# Tuning an antibody Fv against a FAM102A-like protein

An arginine on one of the target's strands sits where the two antibody chains meet, with an acidic side chain reaching toward it from each. The target is a FAM102A-like protein from Bilateria, possibly a single domain of it. All structures and binding effects here are computed, not measured.

Target: MKKKRFKFQVNFSLEELSSVPFVNGIIFSKVRLLDGGGFSDISTREEVNNHRVKWNTKFCFHCKMSANASTGILDPCMCRVSVRK

Starting Fv: VH: EVQLQESGPSLVKPSQTLSLTCSVTGDSDDVLEVSWIRKFPGNKLEYMGYIDTKGDTEYHPSLKSRISITRDTSKNQYYLQLNSVTTEDTATYYCARRGLDYWGQGTSVTVSS VL: DIVLTQSPATLSVTPGDSVSLSCRASQSVGSFLHWYQQKSHESPRLLIKYASRLESGIPSRFSGSGSGTDFTLSINSVETEDFGMYFCQQQYLEISTFGGGTKLEIK

H: and L: mark the heavy and light chains, and unprefixed residues belong to the target. Numbering is sequential along each chain.

That arginine is R32. It forms salt bridges with H:E33 and L:E94, and H:Y50 rests against it. K30, R80 and R84 add more positive charge on the strands, while loops supply L34 through G38 and the D75, P76 and M78 patch. Each variant is compared with the template, the best design so far.

## H:R98E + L:I95V

H:R98E + L:I95V leaves predicted affinity essentially unchanged, so the template stays. In CDR-H3, H:R98 donates hydrogen bonds to the backbone of L34 and G37. Glutamate cannot do that and only packs on G37. The pose shifts, with H:D52 losing K30 and S40 while H:D30 pairs with K64, so gains may offset losses. L:95 makes no steady contact either way.

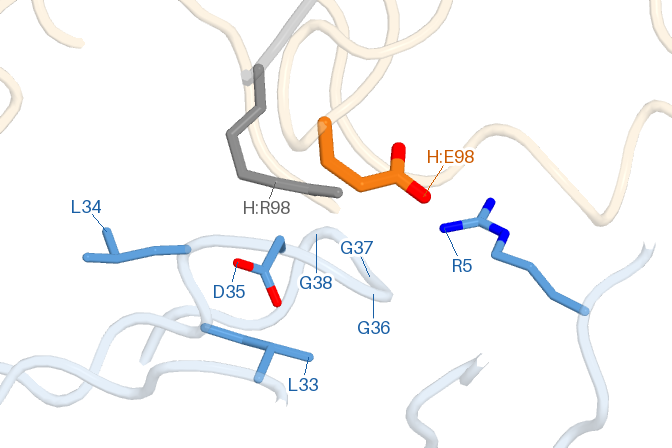
H:R98E beside target R5 and L33 through G38, with the old side chain gray, the new one orange and target residues blue. Dashes in these pictures mark polar contacts in a single prediction; the description keeps to bonds found in a majority of the models.

## H:L32Y

H:L32Y is predicted to strengthen binding and becomes the template. The leucine in CDR-H1 has no steady contact, whereas tyrosine reaches G37 and G38. Glycines leave their backbone exposed, which probably gives a flat ring a good surface to lie on. Nearby, H:R98 gives up packing on G37 and gains a hydrogen bond to the L33 backbone.

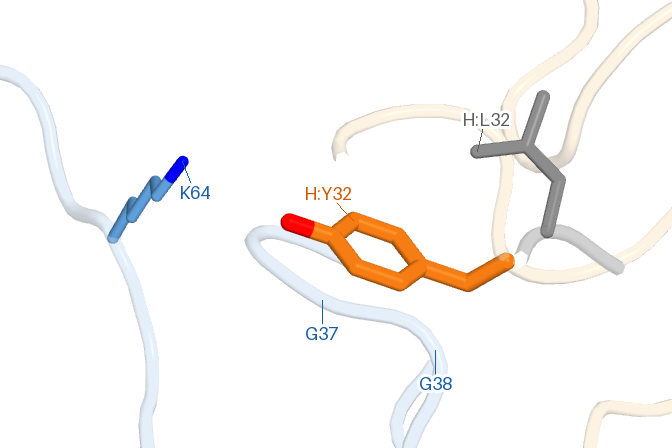
H:L32Y with target G37, G38 and K64.

## L:R53K + L:L54S + L:Q91D

L:R53K + L:L54S + L:Q91D is predicted to weaken binding and is dropped. In the template, L:R53 of CDR-L2 pairs with D75 and packs on P76, L:L54 has no steady contact, and L:Q91 of CDR-L3 binds R80 through its backbone. The variant cannot be placed reliably on the target, so the cause remains open.

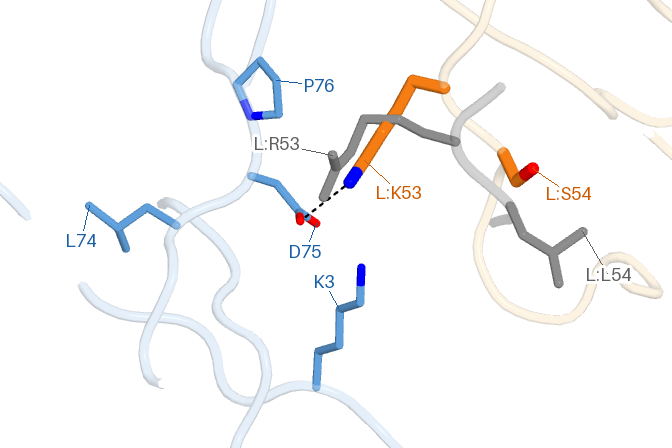
L:R53K + L:L54S near target K3, L74, D75 and P76.

## H:Y32L + H:R98Y + L:Q91D

Predicted affinity decreases sharply with H:Y32L + H:R98Y + L:Q91D, and the template stands. The swaps remove the ring on G37 and G38 and the arginine that bonds to the same loop's backbone. Again the binding mode is uncertain. Both unplaced variants so far carry L:Q91D, which makes it a suspect without convicting it.

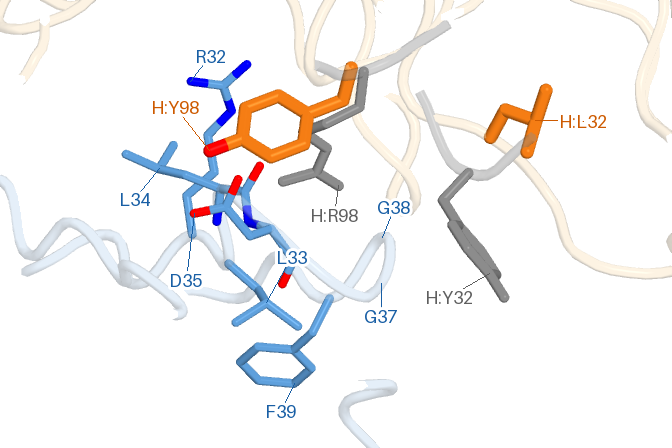
H:R98Y + H:Y32L laid onto the template's pose, near target R32, L34, G37 and G38.

## H:K54L + H:R98L + L:R53V

H:K54L + H:R98L + L:R53V is predicted to stabilize the complex greatly and takes over as the template. H:K54 in CDR-H2 only grazes S40 and D41, while leucine packs on both. H:L98 keeps the contact with L34, giving up the backbone hydrogen bonds but also the like charge beside R32. L:V53 still covers D75 and P76, without the salt bridge or the positive charge near K3.

Elsewhere, H:D56 pairs with K30, L:Y50 reaches P76 and the L:L54 backbone bonds to K3, while H:D52 and H:T53 lose hydrogen bonds to S40 and G38, respectively. Better packing and less positive charge against a basic surface may both help, but the shares cannot be separated.

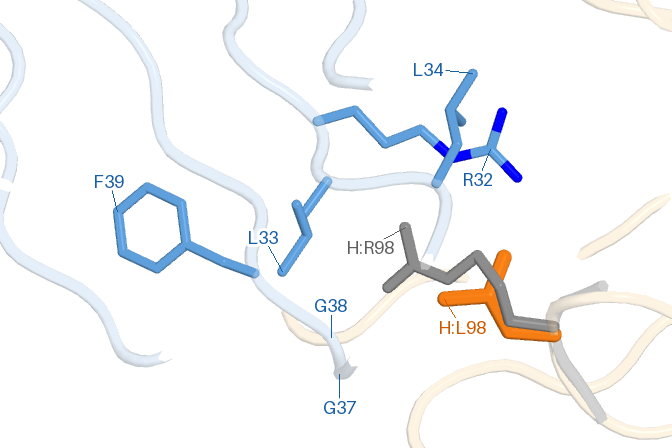
H:R98L among target R32, L33, L34 and G37 through F39.

## H:Y32S + H:T53V + H:D56N

The predicted effect of H:Y32S + H:T53V + H:D56N is strongly negative, so it is set aside. Serine touches G38 but not G37. Valine packs on F39 and S40 but lacks the hydroxyl for threonine's hydrogen bond to the S40 backbone. Neutral asparagine loses the K30 salt bridge. Any of these could matter, and a regained bond from H:D52 to S40 does not compensate.

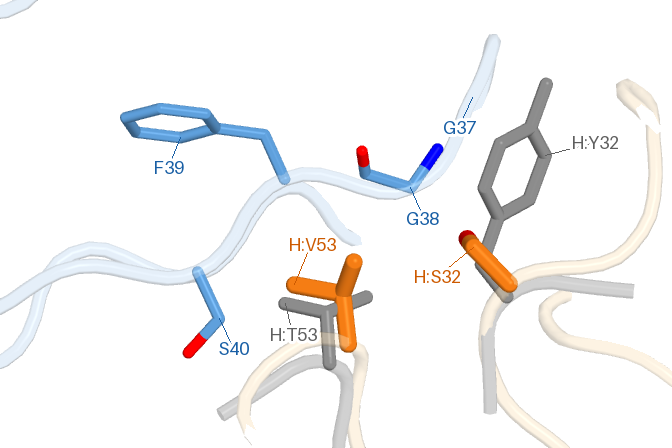
H:T53V + H:Y32S against target G37, G38, F39 and S40.

## H:L98R + H:L100D

With H:L98R + H:L100D, predicted affinity increases, giving a new template. The restored arginine packs on L34 and again sits near R32. H:L100 has no steady contact, and the aspartate only brushes R5. The H:G99 backbone now bonds to that of G36, and H:T53 adds a bond to S40, although H:Y32 loses G38 and L:E94 loses R80.

The aspartate may balance the returning charge or help position CDR-H3. Since arginine comes back in a superior design, its removal may not have driven the earlier gain.

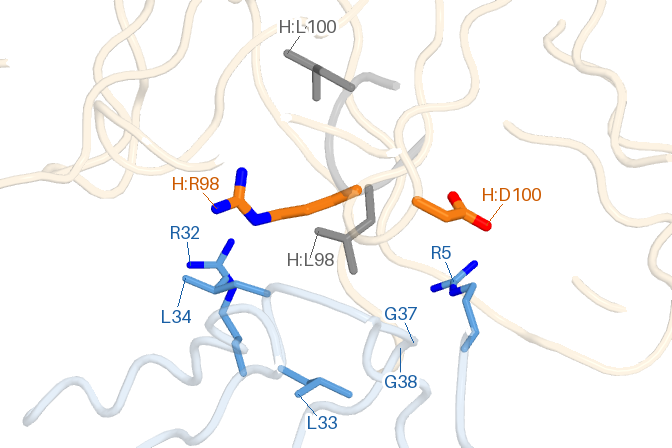
H:L98R + H:L100D with target R5, R32, L34, G37 and G38.

## L:E94D

L:E94D makes no clear difference to predicted binding and is not kept. Glutamate bridges R32 and R84, while the shorter aspartate bridges R32 and R80, and the L:L93 backbone lets go of R80. With several arginines in reach, either acid apparently finds partners.

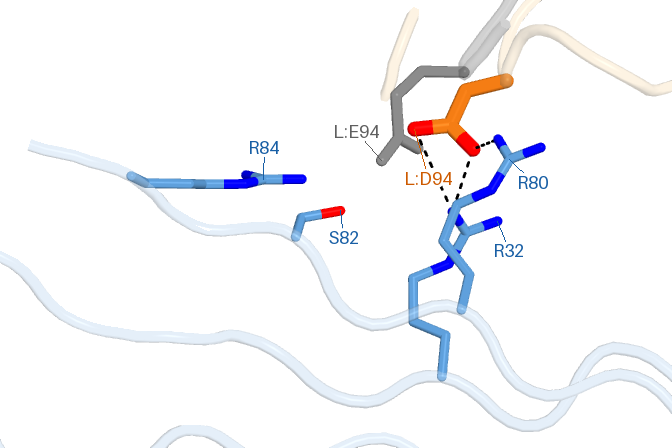
L:E94D among target R32, R80, S82 and R84.

## H:Y50K + L:V53G + L:E94Y

H:Y50K + L:V53G + L:E94Y is far inferior by the predicted score and is discarded. No dependable pose emerges, so only the template's contacts offer clues. H:Y50 packs on and hydrogen bonds to R32, where lysine would bring a like charge. Tyrosine at L:94 removes the acid serving R32 and R84, and glycine removes the side chain covering D75 and P76.

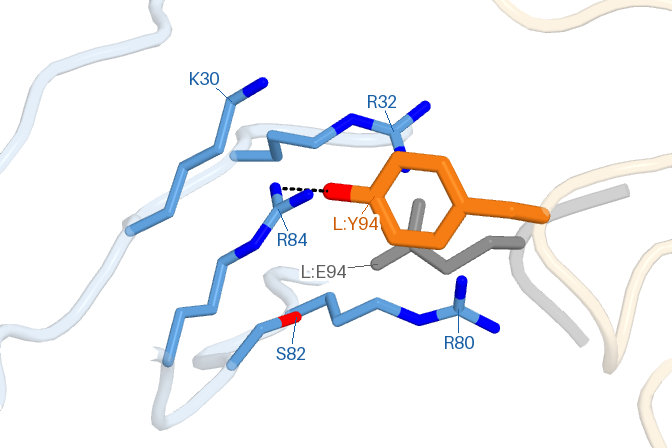
L:E94Y with target K30, R32, R80, S82 and R84.

## H:Y32L + H:D100L

H:Y32L + H:D100L is predicted to destabilize the complex, leaving the template in place. H:L32 touches G38 instead of G37, H:L100 has no steady partner, and the bond between H:G99 and G36 disappears. New light-chain contacts with M1, K3 and R80 do not make up the difference. A poorer fit along the glycine loop is a plausible cause.

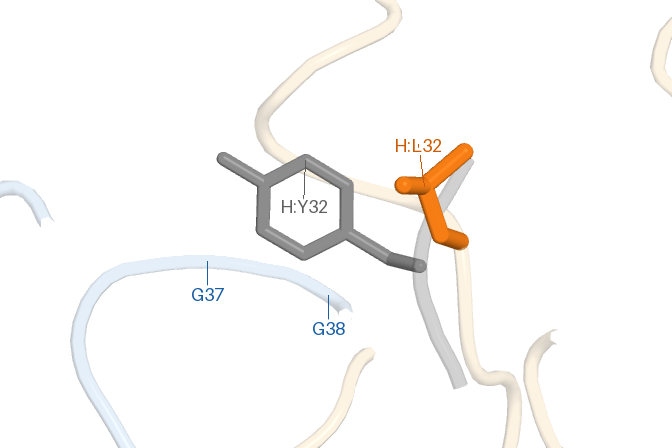
H:Y32L beside target G37 and G38.

## H:Y32L + H:D56V

H:Y32L + H:D56V is predicted to weaken binding substantially and is not carried forward. Leucine makes no steady contact, and valine cannot form the salt bridge to K30. The bonds from H:G99 to G36 and from H:T53 to the S40 side chain also go. Both variants that neutralize H:D56 fall steeply, suggesting that its charge matters, though both also replace H:Y32.

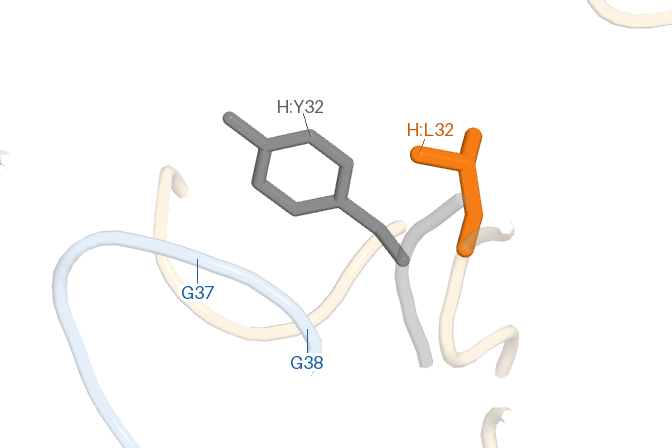
H:Y32L next to target G37 and G38.

## H:D30N + H:E33D

The predicted effect of H:D30N + H:E33D is about neutral, and the template is retained. H:D30 has only a glancing contact with K64, so asparagine gives up little. H:D33 keeps the salt bridge to R32, suggesting that this position tolerates a shorter acid.

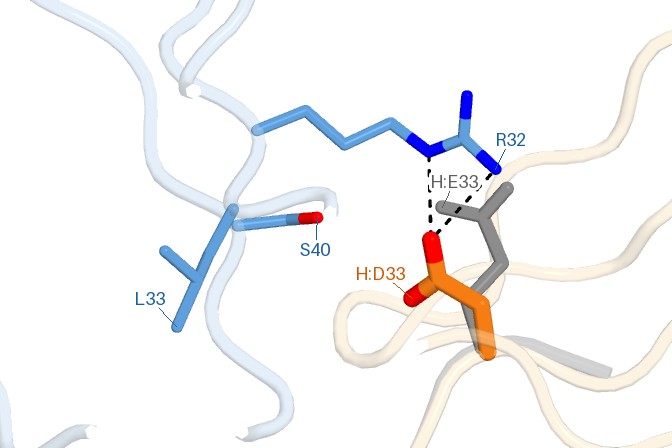
H:E33D with target R32, L33 and S40.

## H:L54A

Predicted affinity decreases with H:L54A, so leucine stays. Alanine still touches S40 but no longer reaches D41, and H:D52 takes over a hydrogen bond to S40 from H:T53. This single swap supports a role for leucine's bulk, which can cover a strand surface even where the residues are polar.

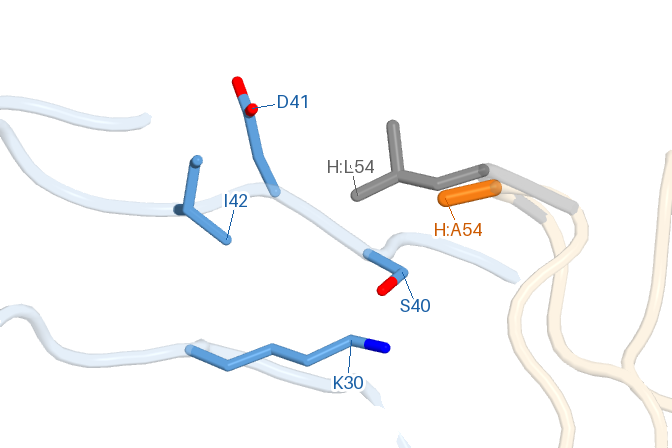
H:L54A near target K30, S40, D41 and I42.

## H:E33L

H:E33L has a negative predicted effect and is rejected. Leucine packs on R32 but cannot pair with its charge. H:E58 also loses its salt bridge to R84, and backbone hydrogen bonds involving S40 and L:L93 are lost. Given that aspartate is tolerated here, charge seems to matter more than length.

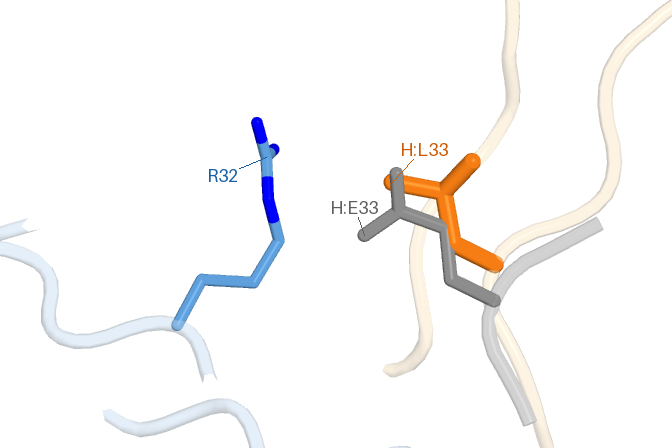
H:E33L facing target R32.

## L:F32Y

L:F32Y leaves predicted binding about level, and the template keeps phenylalanine. Either ring at this CDR-L1 position packs on M78, and the added hydroxyl finds no target partner.

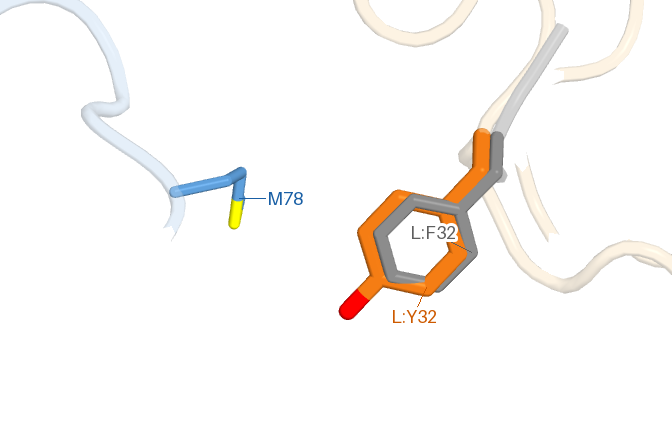
L:F32Y against target M78.

## L:Y50F + L:S56F

L:Y50F + L:S56F is predicted to weaken binding and is not adopted. L:F50 still packs on D35 and M78 but loses P76 and, lacking a hydroxyl, the hydrogen bond to D35. L:S56 scarcely contacts K2 and K3, whereas phenylalanine lies along K3, K4 and R5. The lost hydrogen bond may outweigh that extra packing, though neither swap is tested alone.

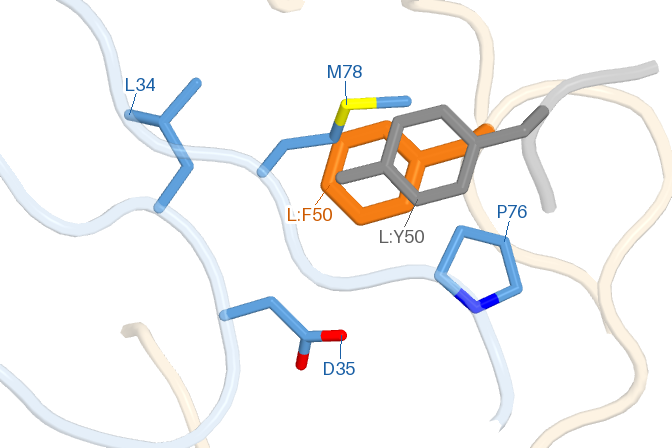
L:Y50F with target L34, D35, P76 and M78.

## The best design

The best design is the template reached with H:L98R + H:L100D. It differs from the start by H:L32Y + H:K54L + H:L100D + L:R53V. Its predicted binding is far stronger than the start's, with moderate confidence in the modelled interface.

Final Fv: VH: EVQLQESGPSLVKPSQTLSLTCSVTGDSDDVYEVSWIRKFPGNKLEYMGYIDTLGDTEYHPSLKSRISITRDTSKNQYYLQLNSVTTEDTATYYCARRGDDYWGQGTSVTVSS VL: DIVLTQSPATLSVTPGDSVSLSCRASQSVGSFLHWYQQKSHESPRLLIKYASVLESGIPSRFSGSGSGTDFTLSINSVETEDFGMYFCQQQYLEISTFGGGTKLEIK

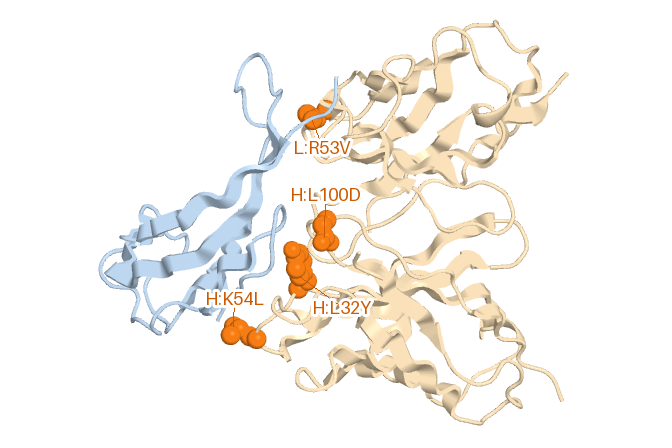
The final complex, with the target pale blue, the binder pale orange and side chains that differ from the start as orange spheres.

## What this target wants

The predictions favor acids facing the basic strands. H:33 and L:94 pair with R32, and either glutamate or aspartate serves. H:D52 and H:D56 meet K30, H:E58 meets R84, and the CDR-L3 backbone holds R80.

Around those charges, they favor tyrosine at H:32 on the glycine loop and leucine at H:54 across S40 and D41, the preferences that single swaps support. The best model also has hydroxyl-bearing H:Y50, H:T53 and L:Y50 bonding to R32, S40 and D35, valine at L:53 over P76, and an aromatic ring at L:32 on M78. H:R98 with H:D100 is favored over leucine at both.

They disfavor neutralizing H:33, shrinking H:54 and replacing H:Y32 with leucine or serine. On evidence from combined swaps only, also avoid removing the acid at H:56 or L:94, putting lysine at H:50 or aspartate at L:91, and losing the L:Y50 hydroxyl.